# Mutating a minibinder against acyl-homoserine-lactone synthase

The target is acyl-homoserine-lactone synthase from Aliivibrio fischeri.

Target sequence: MAVMIKKSDFLGIPSEEYRGILSLRYQVFKRRLEWDLVSEDNLESDEYDNSNAEYIYACDDAEEVNGCWRLLPTTGDYMLKTVFPELLGDQVAPRDPNIVELSRFAVGKNSSKINNSASEITMKLFQAIYKHAVSQGITEYVTVTSIAIERFLKRIKVPCHRIGDKEIHLLGNTRSVVLSMPINDQFRKAVSN

Starting binder: MSFFFPFQFYFYFDEDDEDDSEEGKKNKELGRLFRRAIKEDSEDDLYLFAKLFFGDNIEIVEE

Co-folded model of the target and the binder:
Amino acid sequence: MAVMIKKSDFLGIPSEEYRGILSLRYQVFKRRLEWDLVSEDNLESDEYDNSNAEYIYACDDAEEVNGCWRLLPTTGDYMLKTVFPELLGDQVAPRDPNIVELSRFAVGKNSSKINNSASEITMKLFQAIYKHAVSQGITEYVTVTSIAIERFLKRIKVPCHRIGDKEIHLLGNTRSVVLSMPINDQFRKAVSN
Amino acid sequence: MSFFFPFQFYFYFDEDDEDDSEEGKKNKELGRLFRRAIKEDSEDDLYLFAKLFFGDNIEIVEE
Repeated sequence: MAVMIKKSDFLGIPSEEYRGILSLRYQVFKRRLEWDLVSEDNLESDEYDNSNAEYIYACDDAEEVNGCWRLLPTTGDYMLKTVFPELLGDQVAPRDPNIVELSRFAVGKNSSKINNSASEITMKLFQAIYKHAVSQGITEYVTVTSIAIERFLKRIKVPCHRIGDKEIHLLGNTRSVVLSMPINDQFRKAVSN
Repeated sequence: MSFFFPFQFYFYFDEDDEDDSEEGKKNKELGRLFRRAIKEDSEDDLYLFAKLFFGDNIEIVEE
């Protein structure tokens, strides 16, 4: 059985699918990375899981979630603006209906119970945010992430470049930057193959 | 007040997975490579991770 890519906003997402997203995030971010996050019932959520959030996720027949993205509009509160403003230097945080923040990308390990590999789910999720952006008029995504993920994006040809003060910041123990991921032909080609 | 979440992108691979099948061995190696790529900022380990992760399905850019 193949996974399906789904899109839901916070208010409309089915309860079991929402809990599946938070369970995957708990396994990835709280349990494996030893972050000091608020957690209930082995579920990871934060204050940005609210009525402004949208989710794009891979869901199987048993309503288990095997991969996810969280999307936050830059017209409200989002993590670069309110948690990591130091990465902006003297620049003002983007506030634009055509710019959306990505956070909480997570993909589960390979499993014989799932027909799609983790790498297939990953590329389906990148294709899904590209298609979502085209349909909504989004011109770029922004994200705060590690320099390892910056390298990962470049190796799979997903377009990205540093914004803000463009410096590497040590956030916790992770060397981090702010990236813009423009919605363009390079992105389309990277996720079409 | 613990709102520092520096890892916004991550792949869940358990280095300590007890699954000794070929799939479990692959998951463990992927976990090892990705952890080193993150923790040590290793371009070589990230390249090897991407090659193992995608196999022949996606062209991985070499530097």

All structures and binding outcomes here are computed predictions, and none has been measured.

Step 1. What does F7E do in the binder's N-terminal loop? Result: It is predicted to boost binding, and the mutant becomes the parent, the design on which further mutations are made. Phenylalanine rests against target L33 and T174, whereas glutamate only grazes F29, S146 and T174. Binder E23 gains a salt bridge to target K109, but Y12 and F13 lose contacts, so the cause is unclear.

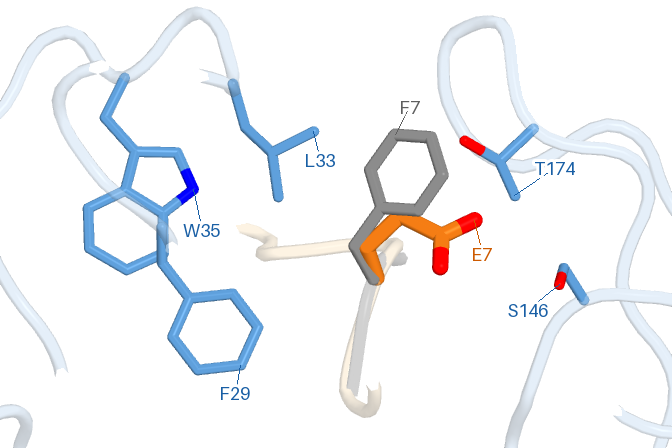
F7E near target F29, L33, S146 and T174, with the old side chain gray, the new one orange and target residues blue. Only one of the repeated predictions is pictured each time, with dashes for its possible hydrogen bonds; the text follows the consensus of the predictions, so the two can differ.

Step 2. How does Q8V+D41E, in two binder loops, fare? Result: Predicted binding is far weaker, and the parent stays. Binder Q8 hydrogen-bonds to target R104, and D41 forms a salt bridge with target R175. Valine lacks glutamine's amide, which may matter, but the mutant cannot be placed reliably enough to tell.

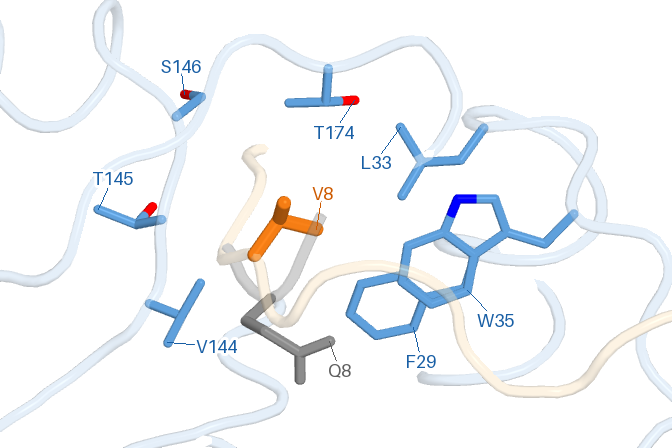
Q8V with target F29, L33, W35 and V144.

Step 3. What follows from F4Y+A50M? Result: The pair is predicted to stabilize the complex and is carried forward. Loop residue 4 moves from target L171 and G172 to E47, Y48 and V83, hydrogen-bonding to E47, as suits a tyrosine. In the binder's second helix, methionine reaches target F152 and R155, where alanine has no lasting contact. Either mutation could supply the gain.

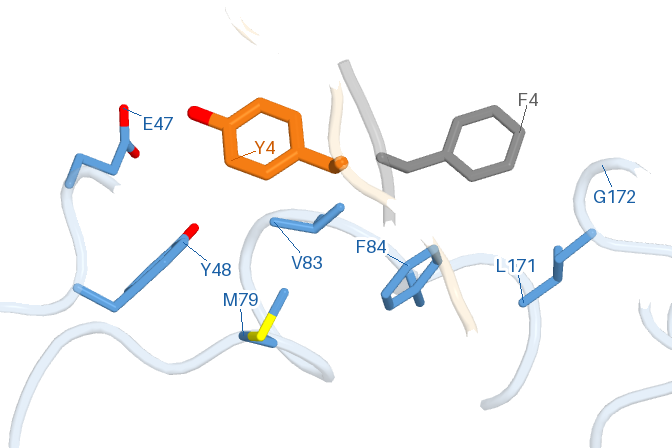
F4Y with target E47, Y48, V83 and L171.

Step 4. Does F11I+E43D change anything? Result: Predicted binding is about the same, so the parent is kept. On the binder's strand, F11 touches target F105, V107, T122 and F152, while the smaller isoleucine retains only V107. In the second helix, aspartate preserves the salt bridge to target R151 and adds one to R155.

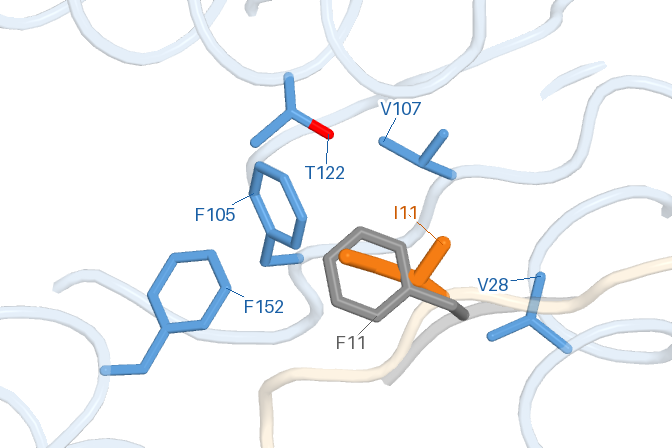
F11I with target F105, V107, T122 and F152.

Step 5. What about F3Y+E63D, at the binder's two ends? Result: The predicted stability of the complex hardly moves, and neither mutation is adopted. Residue 3 exchanges packing on target L37 for a faint touch on D36. D63 gains a salt bridge to target R151, perhaps offset by binder Y4 losing its hydrogen bond to target E47.

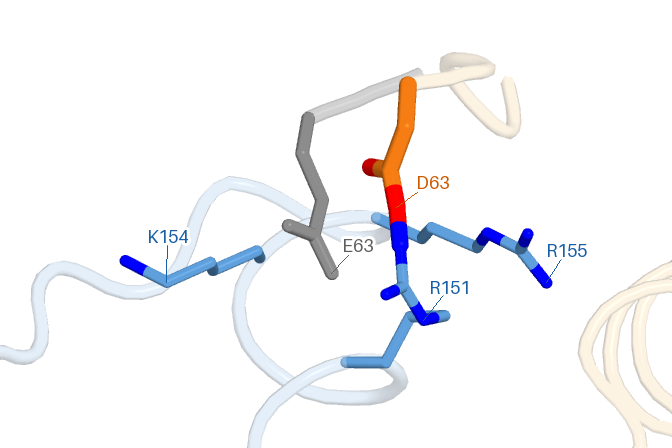
E63D beside target R151, K154 and R155.

Step 6. How does the N-terminal loop respond to F5E+Q8M? Result: This is a slightly poorer predicted binder, and the parent stands. F5 lies against target F29, L33, E44 and R104; glutamate keeps L33 and hydrogen-bonds to T174. Methionine at 8 holds the backbone pairing with target F105 but loses the bonds to R104. Removing either the ring or the amide could be responsible.

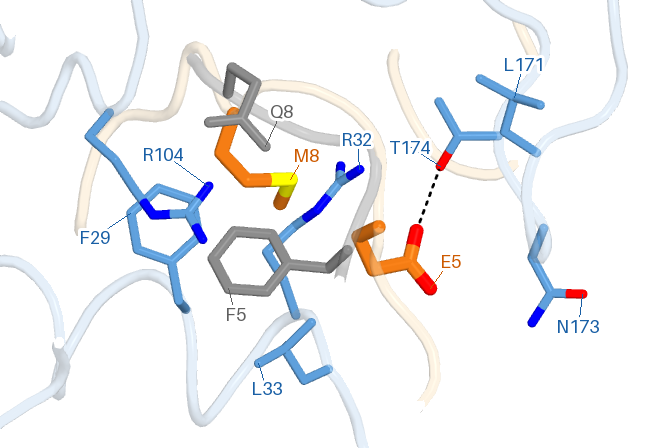
F5E+Q8M with target F29, R32, L33, R104 and T174.

Step 7. What is the effect of E7Q+F53A? Result: It is predicted to destabilize the complex greatly and is dropped. Residue 7 switches its hydrogen bonding from target T174 to T145 and S146. In the second helix, F53 covers target A118, S119 and T122, while alanine retains only the backbone bond to S119. Uncovering that helical patch is a plausible cost, though the mutations are not tested separately.

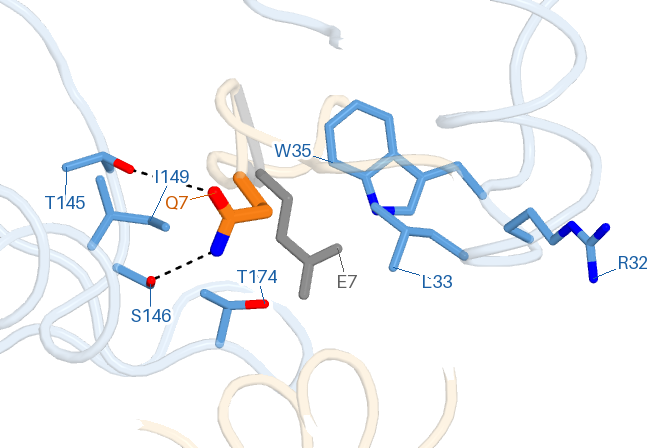
E7Q with target W35, T145, S146 and T174.

Step 8. Where does E43D+F53Q lead? Result: Predicted binding is much weaker, leaving the parent in place. D43 bridges to target R155 instead of R151. Glutamine at 53 hydrogen-bonds to target N110 but gives up the ring's packing. Since E43D is tolerated in step 4's pair and both pairs lacking F53 fare badly, the missing ring is the likelier cause.

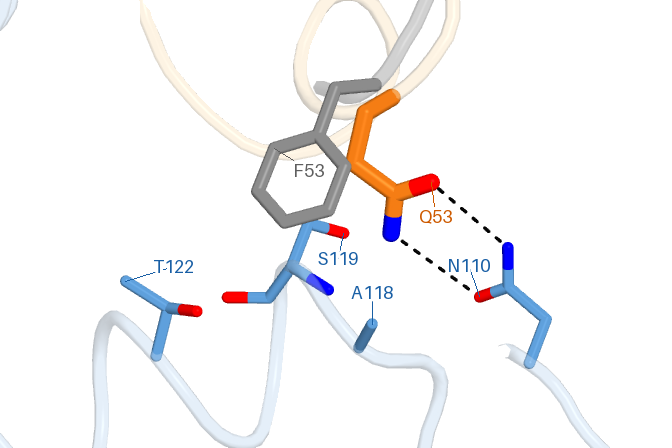
F53Q with target N110, A118, S119 and T122.

Step 9. What does F5A do alone? Result: It is predicted to diminish binding slightly and is not kept. Alanine touches target W35 and L37 in place of the broader surface around F29 and R104. Both replacements of F5 cost little, suggesting that the ring helps but the loop can partly adapt.

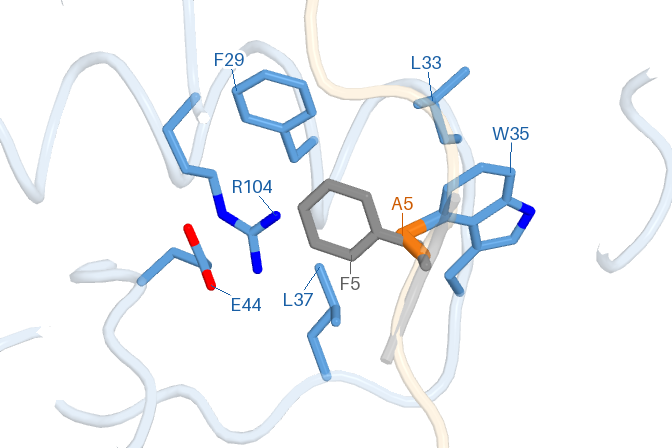
F5A with target F29, W35, L37 and R104.

Step 10. And P6G, next along the loop? Result: The mutant is a poorer predicted binder and is set aside. Proline nestles against target F84 and L171, which glycine merely brushes, and binder F5 slips off target F29, E44 and R104. Proline's rigid ring may both supply packing and position its neighbor.

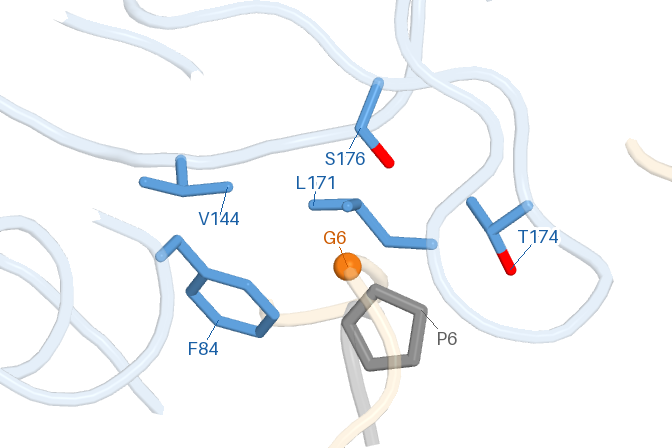
P6G with target F84, L171 and T174.

Step 11. How does P6I+Q8N compare? Result: Predicted binding is probably weaker, so the parent remains. Isoleucine keeps proline's contacts with target F84 and L171. The shorter asparagine retains the bonds to target R104 and adds one to the V144 backbone, but leaves M79. With so much preserved, the contacts offer no clear explanation.

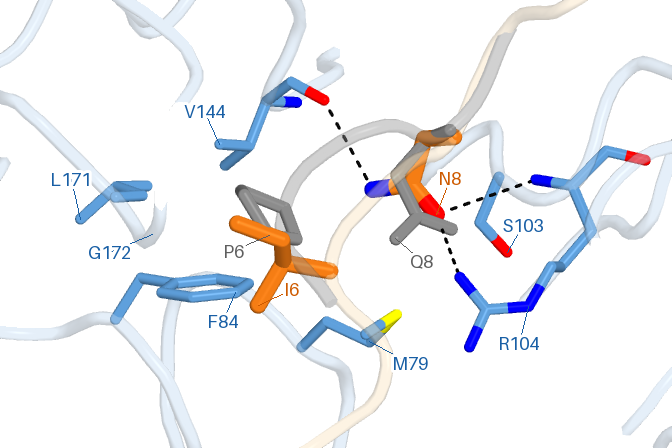
P6I+Q8N with target M79, F84, R104, V144 and L171.

Step 12. What happens with F9M on the binder's strand? Result: It is predicted to destabilize the complex, and F9 stays. Phenylalanine sits among target W69, F105, F126, I149 and F152. Methionine reaches L102 and T143 but loses F126 and F152, so this largely aromatic pocket seems to prefer a ring to a flexible chain.

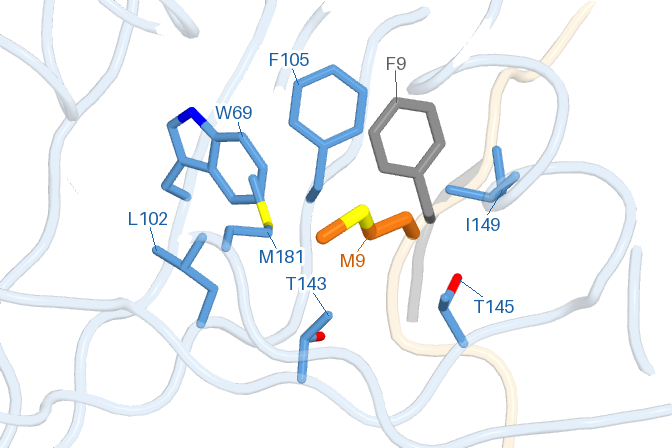
F9M with target W69, L102, F105, T143 and I149.

Step 13. What does I38Q do in the binder's first helix? Result: Predicted binding is weaker, and the mutation is discarded. Isoleucine only skims target S146, A148 and I149, whereas glutamine hydrogen-bonds to S146 and leans on A148. However, binder F9 loses target F126 and F152, and binder F11 loses target V107. Disturbed strand packing may outweigh the new bond.

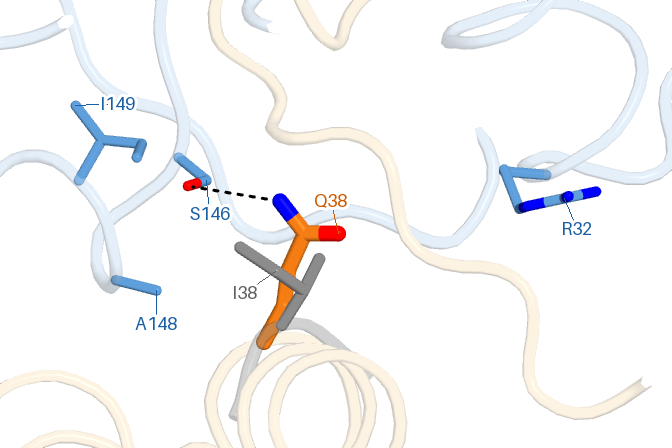
I38Q beside target S146, A148 and I149.

Step 14. How does the second helix take L46Q? Result: It is predicted to diminish binding sharply, and the parent is retained. Leucine lies against target R151 and F152; glutamine leaves both and hydrogen-bonds to R155. A polar amide is presumably a poor substitute for hydrocarbon beside the F152 ring.

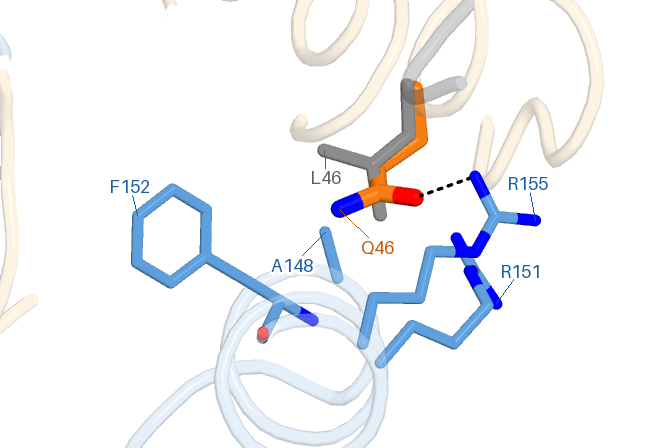
L46Q with target R151, F152 and R155.

Step 15. What comes of M1N+F11I? Result: Predicted binding is stronger, making this the new parent. Residue 1 has no persistent target contact in either form. Isoleucine at 11 gives up target F105 and T122 but holds V107 and, unlike in step 4, F152. These contacts do not explain the gain, and neither mutation is tested alone.

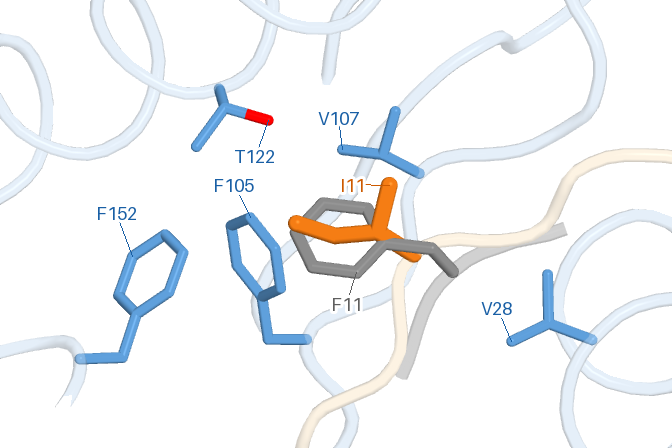
F11I among target V28, F105, V107, T122 and F152.

Step 16. What difference does S2Y+F3W make near the N-terminus? Result: Predicted binding is essentially unchanged, and the parent stays. Tyrosine reaches target F84, L171 and G172, where serine has no regular partner. Residue 3 remains peripheral, grazing target D36 instead of L37. Binder Y4 and F5 lose some packing, possibly canceling any benefit.

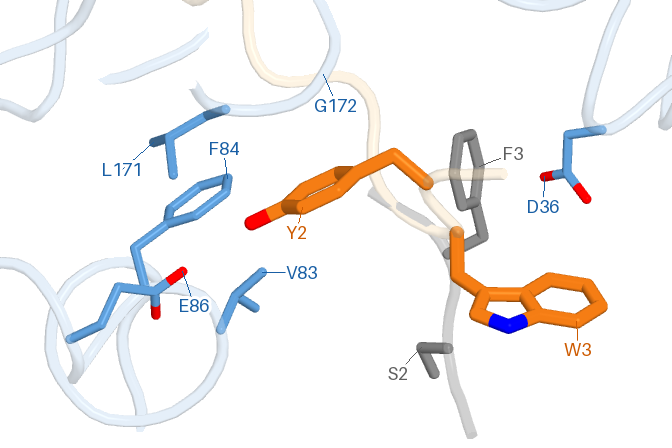
S2Y+F3W, with the old binder laid onto the new pose, near target D36, F84, L171 and G172.

The best design is that of step 15, which carries M1N+F4Y+F7E+F11I+A50M and is a far better predicted binder than the start.

Final binder: NSFYFPEQFYIYFDEDDEDDSEEGKKNKELGRLFRRAIKEDSEDDLYLFMKLFFGDNIEIVEE

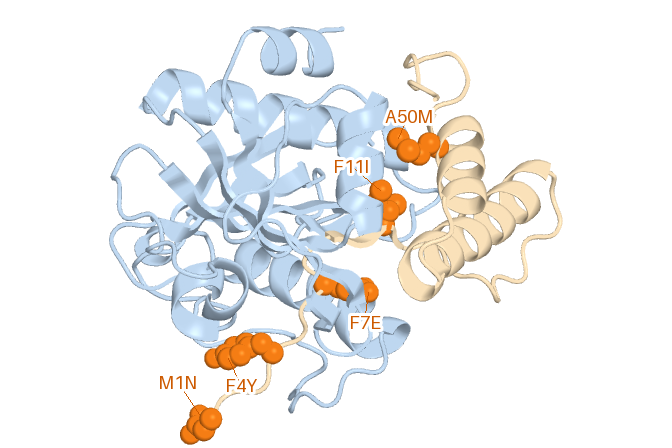
The whole final complex, with the target pale blue, the binder pale orange and side chains that differ from the start as orange spheres.

The predictions favor a binder whose residues 8 to 12 pair backbone to backbone with target R104, F105, V107 and K109. Along this stretch they prefer glutamine at 8, hydrogen-bonded to target R104, and phenylalanine at 9, in the aromatic pocket, while position 11 accepts isoleucine or phenylalanine. In the preceding loop they favor proline at 6, glutamate over phenylalanine at 7 and, mildly, a ring at 5.

The binder's second helix supplies the other main surface: leucine at 46 against target F152, phenylalanine at 53 over target A118, S119 and T122, and an acid at 43 beside target R151. Methionine at 50 is favored together with tyrosine at 4.

The models disfavor polar replacements at binder positions 38 and 46, probably any small or polar residue at 53, and glycine at 6. Glutamine at 38, 46 or 53 gains a hydrogen bond, yet each of those designs has weaker predicted binding. Extra bulk at positions 2 and 3 brings no predicted advantage.